Changing a minibinder against the Thoeris protein ThsB TIR-like domain-containing protein

Target sequence: MKIFISYTTRDKIITRDFLSILEFELSDLGDIYIDLLHNHSKNKQARVANELQQADIFMLLSTDSIKNSPWVKWEIDTAKAIDLHGVTIHADASTNEFSIDEIRLTISGAIDKLVAARKAPPLSL

Starting binder sequence: DFDIDVDFDDDYSPDMLLYLAMLAAFRAYRRRNPGASRPALRAAFGALVRELLEQHPPDPRPDR

A model of the two together, with the target as the first chain:
Amino acid sequence: MKIFISYTTRDKIITRDFLSILEFELSDLGDIYIDLLHNHSKNKQARVANELQQADIFMLLSTDSIKNSPWVKWEIDTAKAIDLHGVTIHADASTNEFSIDEIRLTISGAIDKLVAARKAPPLSL
Amino acid sequence: DFDIDVDFDDDYSPDMLLYLAMLAAFRAYRRRNPGASRPALRAAFGALVRELLEQHPPDPRPDR
């Protein structure tokens, strides 16, 4: 499973250090793409576009500054346009922190749904 | 769930305008091809990215 993580750093809730921990904690679930950590391309936005079209799961780490990020909006709109399976995790309103356990449960649930759908027989006949 | 309300600045970068145009072209492809398979959708999207790169050399991306 290829998992694309969409986020903004504009509100300082999601940092490079948090993303590094997240990559490590999710590495057993699939191939994790995080732009800040993995994108070394000369044309960074073309890399993002190619990673989206190859992904199985789109996960949005939603913070208040998402609404101020045109590139995150573009990622969301593109994920919808290509029918990418998407999930959203919100930061805790009181702490402004993400639960890695909640993220893991959400991704595992998405993987299970995709695996079940790919094993289901056709409905015709 | 992708229902996020997003407010943009009035100043879009040139790269943002190109990638918005590419997304519009892909949506038009889908309207012309309503039964397209997932492999066909992925191939069409990839072709649009390649076409964009051939016509528009990369500029520095602003902060996300």

All structures and effects on binding described here were computed, and none was measured by experiment.

1. The changes D7Q, M16G and R64H together greatly reduced predicted binding relative to the template (the best design so far, here the starting binder). Binder Met16 had rested against target Pro70 and Trp71, Arg64 had formed salt bridges with target Asp35 and Glu75, and Asp7 had no lasting contact. The variant could not be placed reliably on the target, and no single change could be blamed.

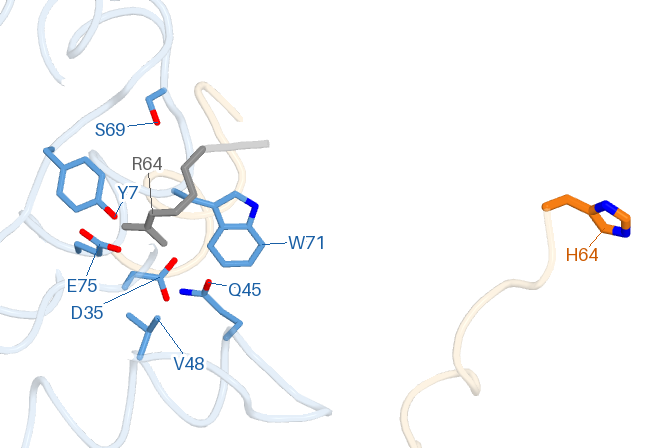
R64H, with the variant laid onto the earlier pose, near target Asp35 and Glu75 (old side chain gray, new one orange, target residues blue). Each close-up shows one of several predicted models, with close polar atoms joined by dashes; the description keeps to bonds found in a majority of the models.

2. With F2M, the modelled complex was likely no tighter or looser than the template's. In the binder's first loop, Phe2 had lain against target Phe58, Ile76, Lys80 and Gly86, while Met2 found no stable partner. Those contacts apparently contributed little.

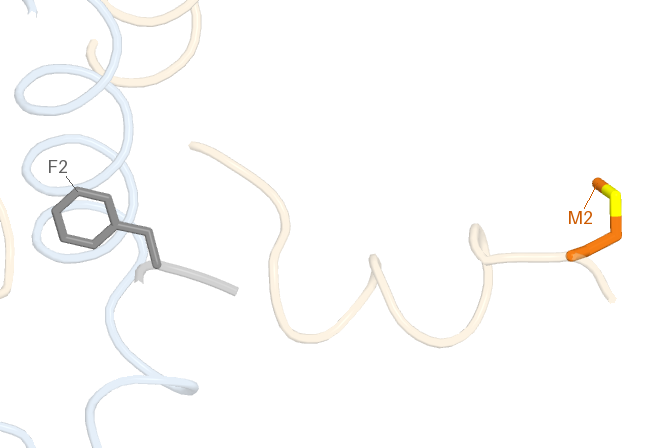
F2M, with the old binder laid onto the new pose and no target residue close enough to draw.

3. The predicted affinity of the D1N, F45L and R61Y variant probably sank below the template's. Phe45, in the binder's second helix, had contacted target Ala49, Gln53, Trp74, Thr78 and Ile82; the smaller leucine reached only Gln53 and Ile82. Binder Asn1 remained peripheral, and Tyr61 lay against target Asp35 and Lys44. Poorer filling at position 45 was a plausible cause, though it was not tested alone.

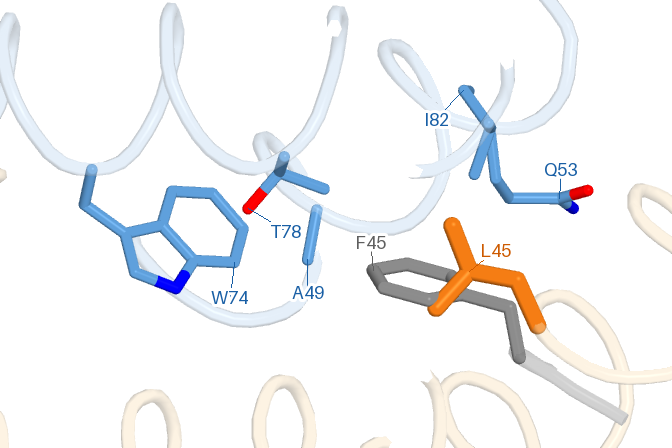
F45L among target Ala49, Gln53, Trp74, Thr78 and Ile82.

4. Introduced into the template, F8V preserved predicted binding. Valine in this binder loop met target Pro70 and Lys73 just as phenylalanine had, suggesting that the ring was dispensable at this stage.

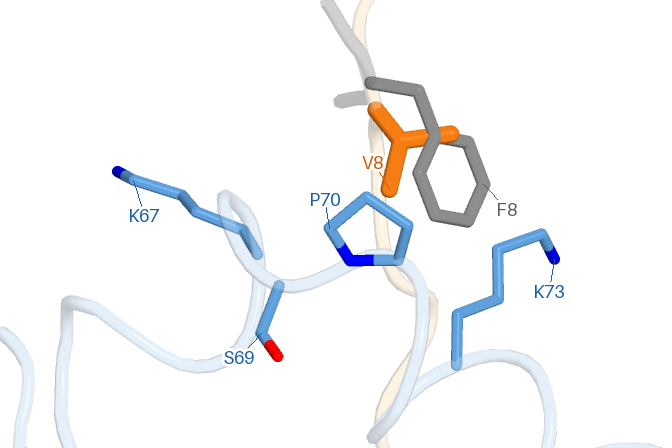
F8V beside target Pro70 and Lys73.

5. D10I was predicted to be favorable for binding. Binder Asp10 had no consistent partner, whereas isoleucine settled against target Asn68, Ser69, Pro70 and Lys73. The surrounding loop also engaged: binder Phe8 reached target Ile66, Asp9 formed a backbone hydrogen bond with target Lys67, and Tyr12 met target Pro70. A nonpolar side chain, easier to remove from water than a carboxylate, probably helped seat the loop. This variant became the template.

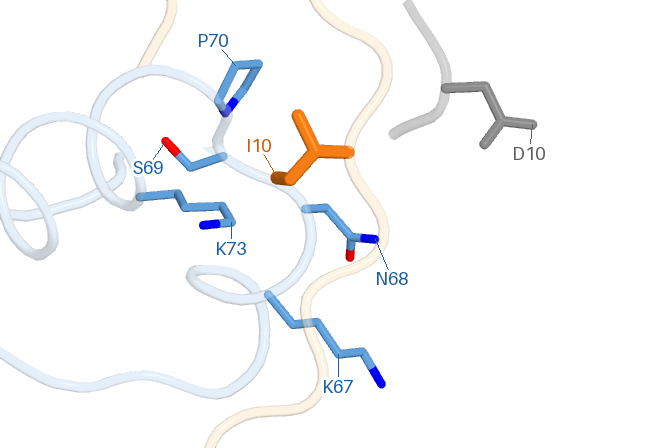
D10I, with the old binder laid onto the new pose, near target Asn68, Ser69, Pro70 and Lys73.

6. With F8L, the binder was predicted to hold the target less firmly. Leucine kept target Lys67 and Lys73 but lost Ile66. Binder Asp9 also lost its backbone hydrogen bond, and Ile10 parted from target Ser69 and Lys73. Since valine had been tolerated earlier, the ring may have become important only once the loop was seated.

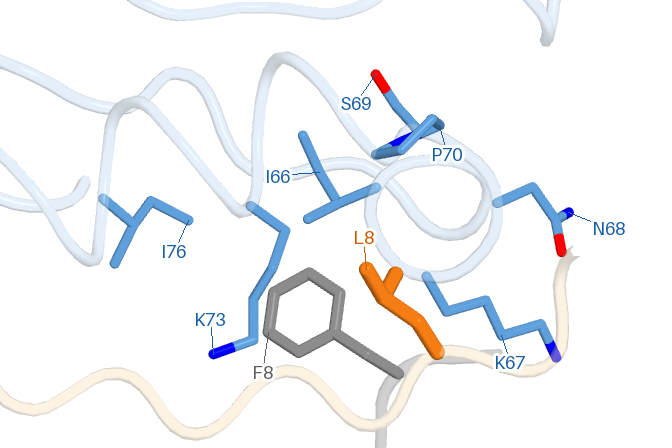
F8L near target Ile66, Lys67 and Lys73.

7. Combining F8L with R42K reduced predicted binding relative to the template. Binder Leu8 had no lasting contact, and the bond from Asp9 to target Lys67 again disappeared. In the second helix, Lys42 stayed with target Gln53 but lacked arginine's hydrogen bonds to the backbone of target Gln53, Ala55 and Ile82. F8L had been harmful alone, so the lysine's effect remained unclear.

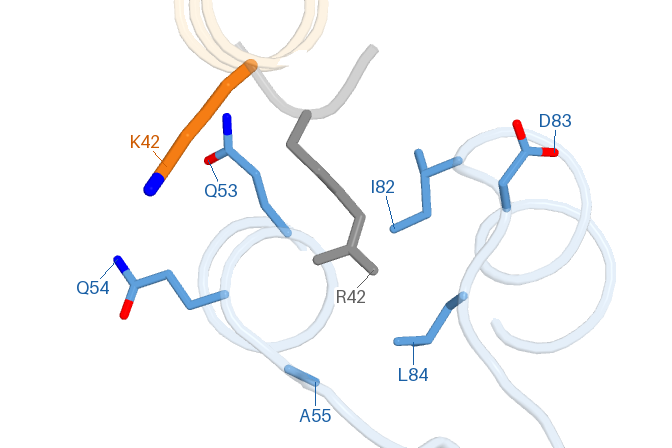
R42K near target Gln53, Ala55 and Ile82.

8. The modelled complex with L23V and V49H was likely far looser than the template's. Val23, in the binder's first helix, kept target Asp77 and Thr78 and added Trp74. His49, in the second, kept target Ala49 and exchanged Asn50 for Ala46, while binder Tyr19 lost its hydrogen bond to the Ala46 backbone. These contacts hardly explained so large a loss, although valine's weaker preference for helices may have contributed.

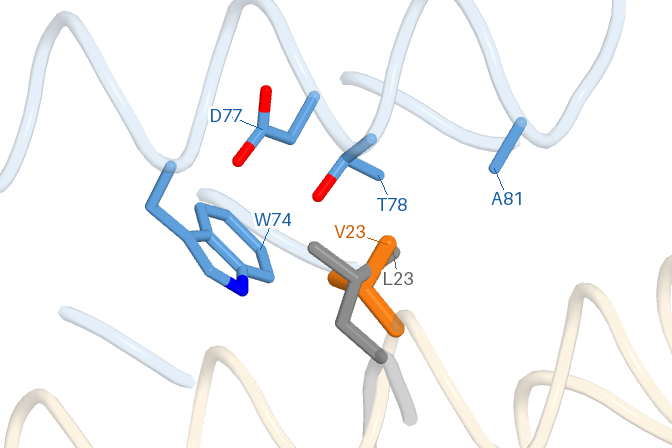
L23V beside target Trp74, Asp77 and Thr78.

9. The predicted affinity of the D3R and V6E variant probably fell far below the template's. Binder Asp3 had only grazed target Thr88, but Val6 had nestled against target Ile66 and Lys67. Neither replacement held a contact. Putting a charge in place of the nonpolar valine was the likelier cause, though the changes were not separated.

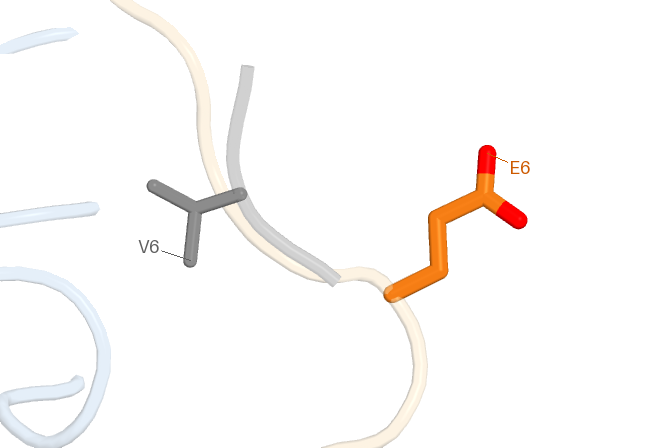
V6E, with the old binder laid onto the new pose and no target residue near enough to show.

10. Built into the template, A25G, F26V and R42K tightened predicted binding. Binder position 25 made no steady contact before or after, and Val26 only brushed target Ala81 and Ile82, where phenylalanine had rested. Lys42 hydrogen-bonded with target Gln53 and Ala55 and lay against Ile82 and Leu84. Elsewhere, binder Phe8 reached target Ile76, Leu23 reached target Trp74, and Tyr19 bonded to target Asn43. Less bulk may have let the helices settle differently, but no change could be credited alone. All three were carried into the new template.

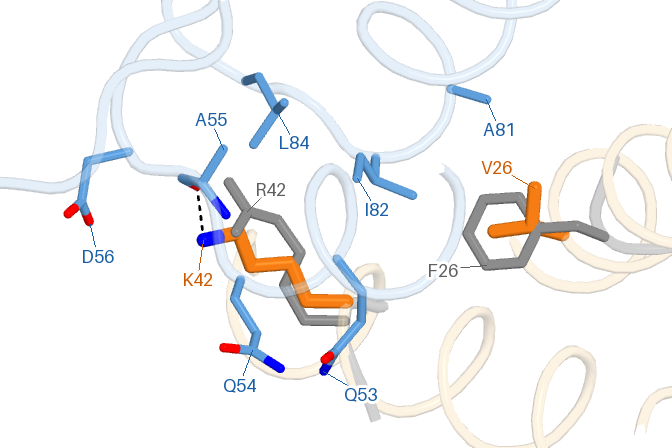
R42K and F26V near target Gln53, Ala55, Ala81, Ile82 and Leu84.

11. D9W with D59Q was predicted to be neutral for binding. Binder Trp9 kept the backbone hydrogen bond to target Lys67 and added contact with Lys67 and Asn68, while Gln59, in the binder's tail, met target Gln45. Losses elsewhere, including binder Ile10's contact with target Lys73, may have offset these gains.

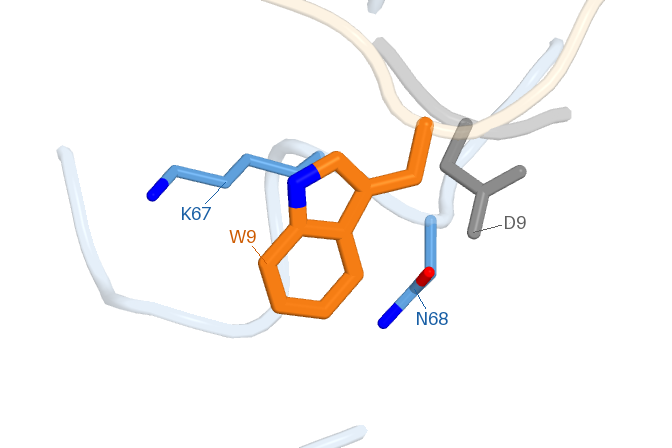
D9W beside target Lys67 and Asn68.

12. With I4L, the binder was predicted to hold the target just as firmly. Binder Ile4 had contacted target Phe58, Leu60 and Ile76; leucine kept the latter two and reached Thr88. This hydrophobic patch seemed indifferent to side-chain branching.

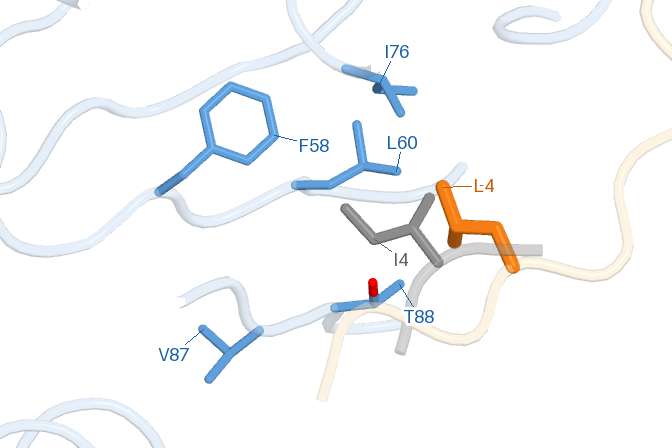
I4L near target Phe58, Leu60, Ile76 and Thr88.

13. M16D with R61K did essentially nothing to predicted binding. Binder Asp16 gave up methionine's contacts with target Pro70 and Trp71, while Lys61 moved to Trp71 in place of arginine's salt bridge with target Asp35. Either neither original residue was essential, or new contacts compensated. Losing Met16's contacts was therefore unlikely to explain variant 1 by itself.

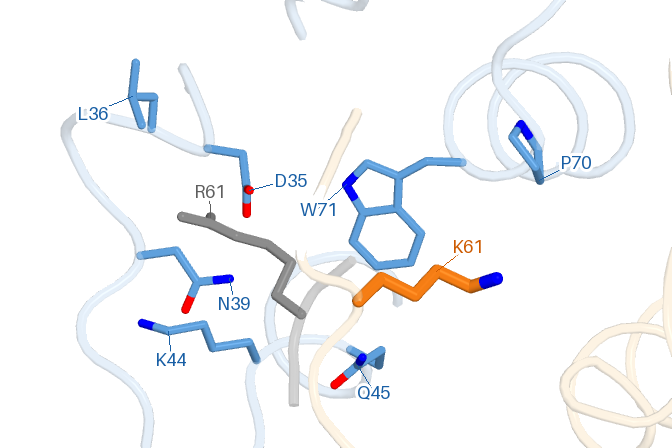
R61K near target Asp35, Lys44 and Trp71.

14. The modelled complex with D15M, D59E and R61Q was likely looser than the template's. Binder Met15 found no stable partner, and Glu59 only skimmed the target around Lys42 to Gln45. Gln61 kept target Lys44 but lost the salt bridge to Asp35. That bridge had also vanished harmlessly in variant 13, so any role for position 61 might lie in its positive charge, which lysine had retained.

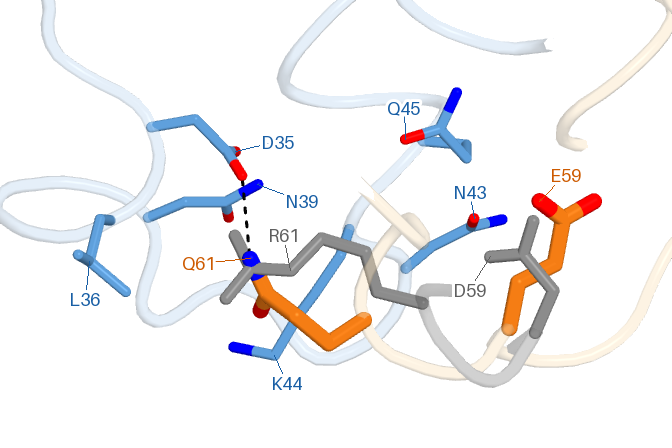
R61Q and D59E near target Asp35, Asn43, Lys44 and Gln45.

15. The predicted affinity of the I4E variant probably stayed level with the template's. Binder Glu4 left target Phe58 and Leu60 and only grazed Ile76. Together with F2M and I4L, this suggested that the binder's first few residues added little grip despite their hydrophobic contacts.

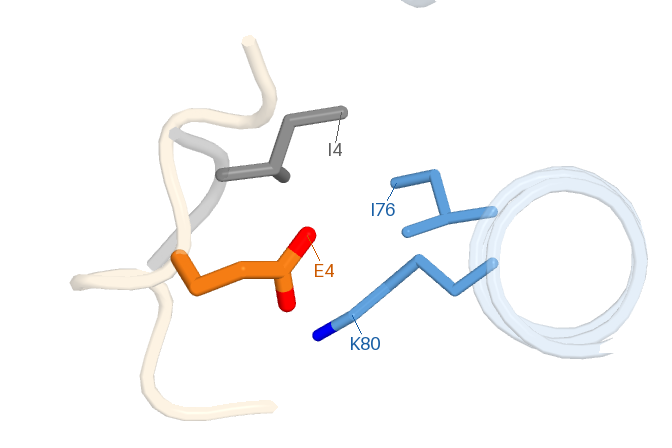
I4E, with the old binder laid onto the new pose, near target Ile76 and Lys80.

16. Placed in the template, R30D, L53N and D59Q sharply loosened predicted binding, leaving no dependable model of the complex. Binder Arg30 had donated hydrogen bonds to the backbone of target Lys80 and Ala81, which aspartate cannot do, and Leu53 had covered target Ala46. D59Q had been tolerated in variant 11, so suspicion fell on the other two changes.

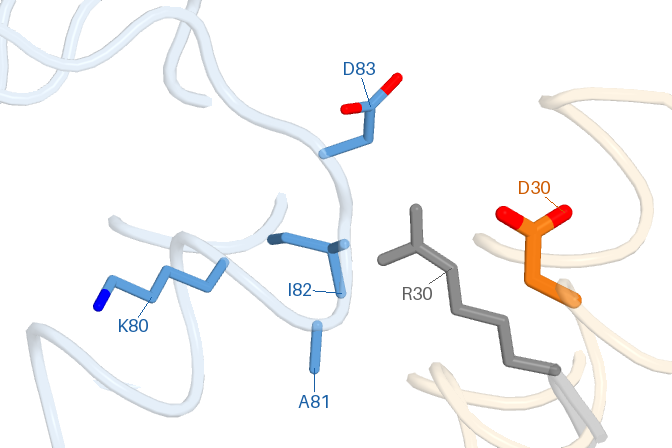
R30D, with the variant laid onto the earlier pose, near target Lys80, Ala81 and Asp83.

17. D9Q was computed to be neutral for binding. Binder Gln9 kept the hydrogen bond to target Lys67, as tryptophan had. The bond joined two backbones, which probably explained why such different side chains served.

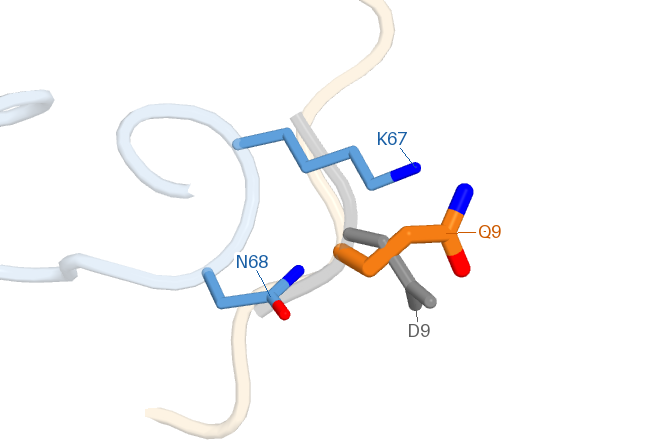
D9Q beside target Lys67 and Asn68.

18. With Y19W and V49H, the binder was predicted to hold the target more firmly. Trp19, in the binder's first helix, gave up tyrosine's hydrogen bonds to target Asn43 and Ala46 but kept its broad ring against Gln45, Trp71 and Trp74. Binder His49 covered target Ala46 and Ala49 and hydrogen-bonded to Asn50. The changes may have been complementary, with histidine taking over Ala46 as position 19 withdrew from it. V49H had also been in variant 8, so that loss likely reflected L23V or the different surroundings. This variant became the template.

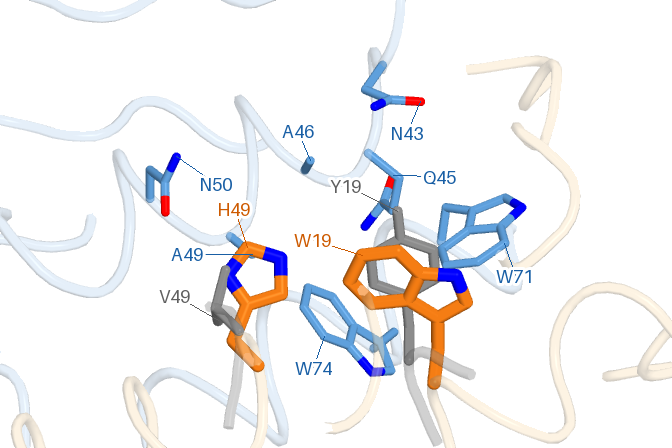
Y19W and V49H near target Gln45, Ala46, Ala49, Asn50, Trp71 and Trp74.

19. V6E with F8L reduced predicted binding relative to the template. Both binder positions lost their hold on target Ile66 and Lys67, position 8 also left Lys73, and the pose shifted. This agreed with variants 6 and 9 in suggesting that Val6 and Phe8 anchored the loop.

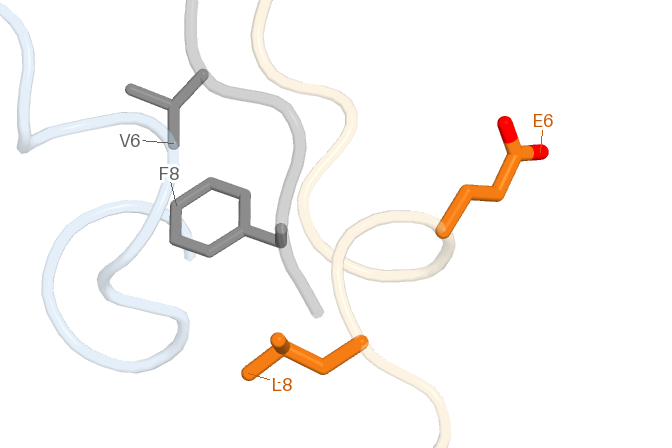
F8L and V6E, with the old binder laid onto the new pose and no target residue within drawing range.

The best design overall was variant 18, which carried D10I, Y19W, A25G, F26V, R42K and V49H. It was predicted to bind far better than the starting binder, with a confidently modelled interface.

Final binder sequence: DFDIDVDFDIDYSPDMLLWLAMLAGVRAYRRRNPGASRPALKAAFGALHRELLEQHPPDPRPDR

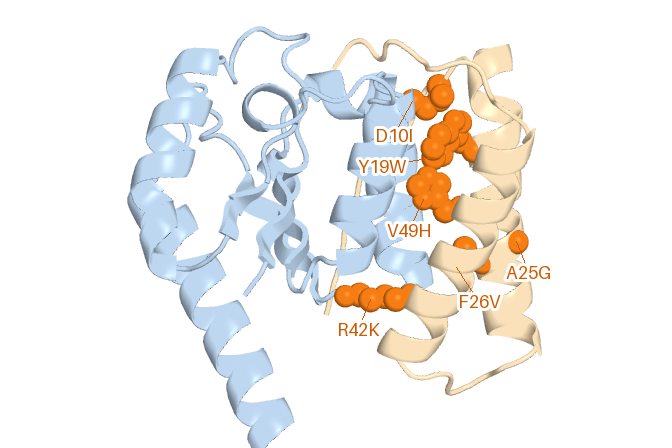
The whole final complex, with the target pale blue, the binder pale orange and side chains that differ from the start as orange spheres.

For this target, the predictions favored a nonpolar binder loop along target Ile66 to Lys73, with Val6, Phe8 and Ile10; only the last two were tested singly. Across the binder's helices, they favored Trp19 against target Trp71 and Trp74, paired with His49 at target Ala46 and Asn50. The best design also kept Leu23 and the aromatic Phe45 near target Thr78, and combined a compact Val26 with Gly25 and Lys42. Positively charged hydrogen-bond donors at binder positions 30, 38 and 42 suited the target's backbone at Gln53, Ala55 and Lys80 to Asp83, while binder Arg64 paired with target Glu75. Binder positions 2, 4 and 9 were tolerant.

The predictions argued against leucine at binder position 8 once the loop was seated. With less certainty, because these changes came in groups, they also argued against negative charge at 6 or 30, smaller side chains at 23 or 45, a polar residue at 53, and removing the positive charge at 61 or 64.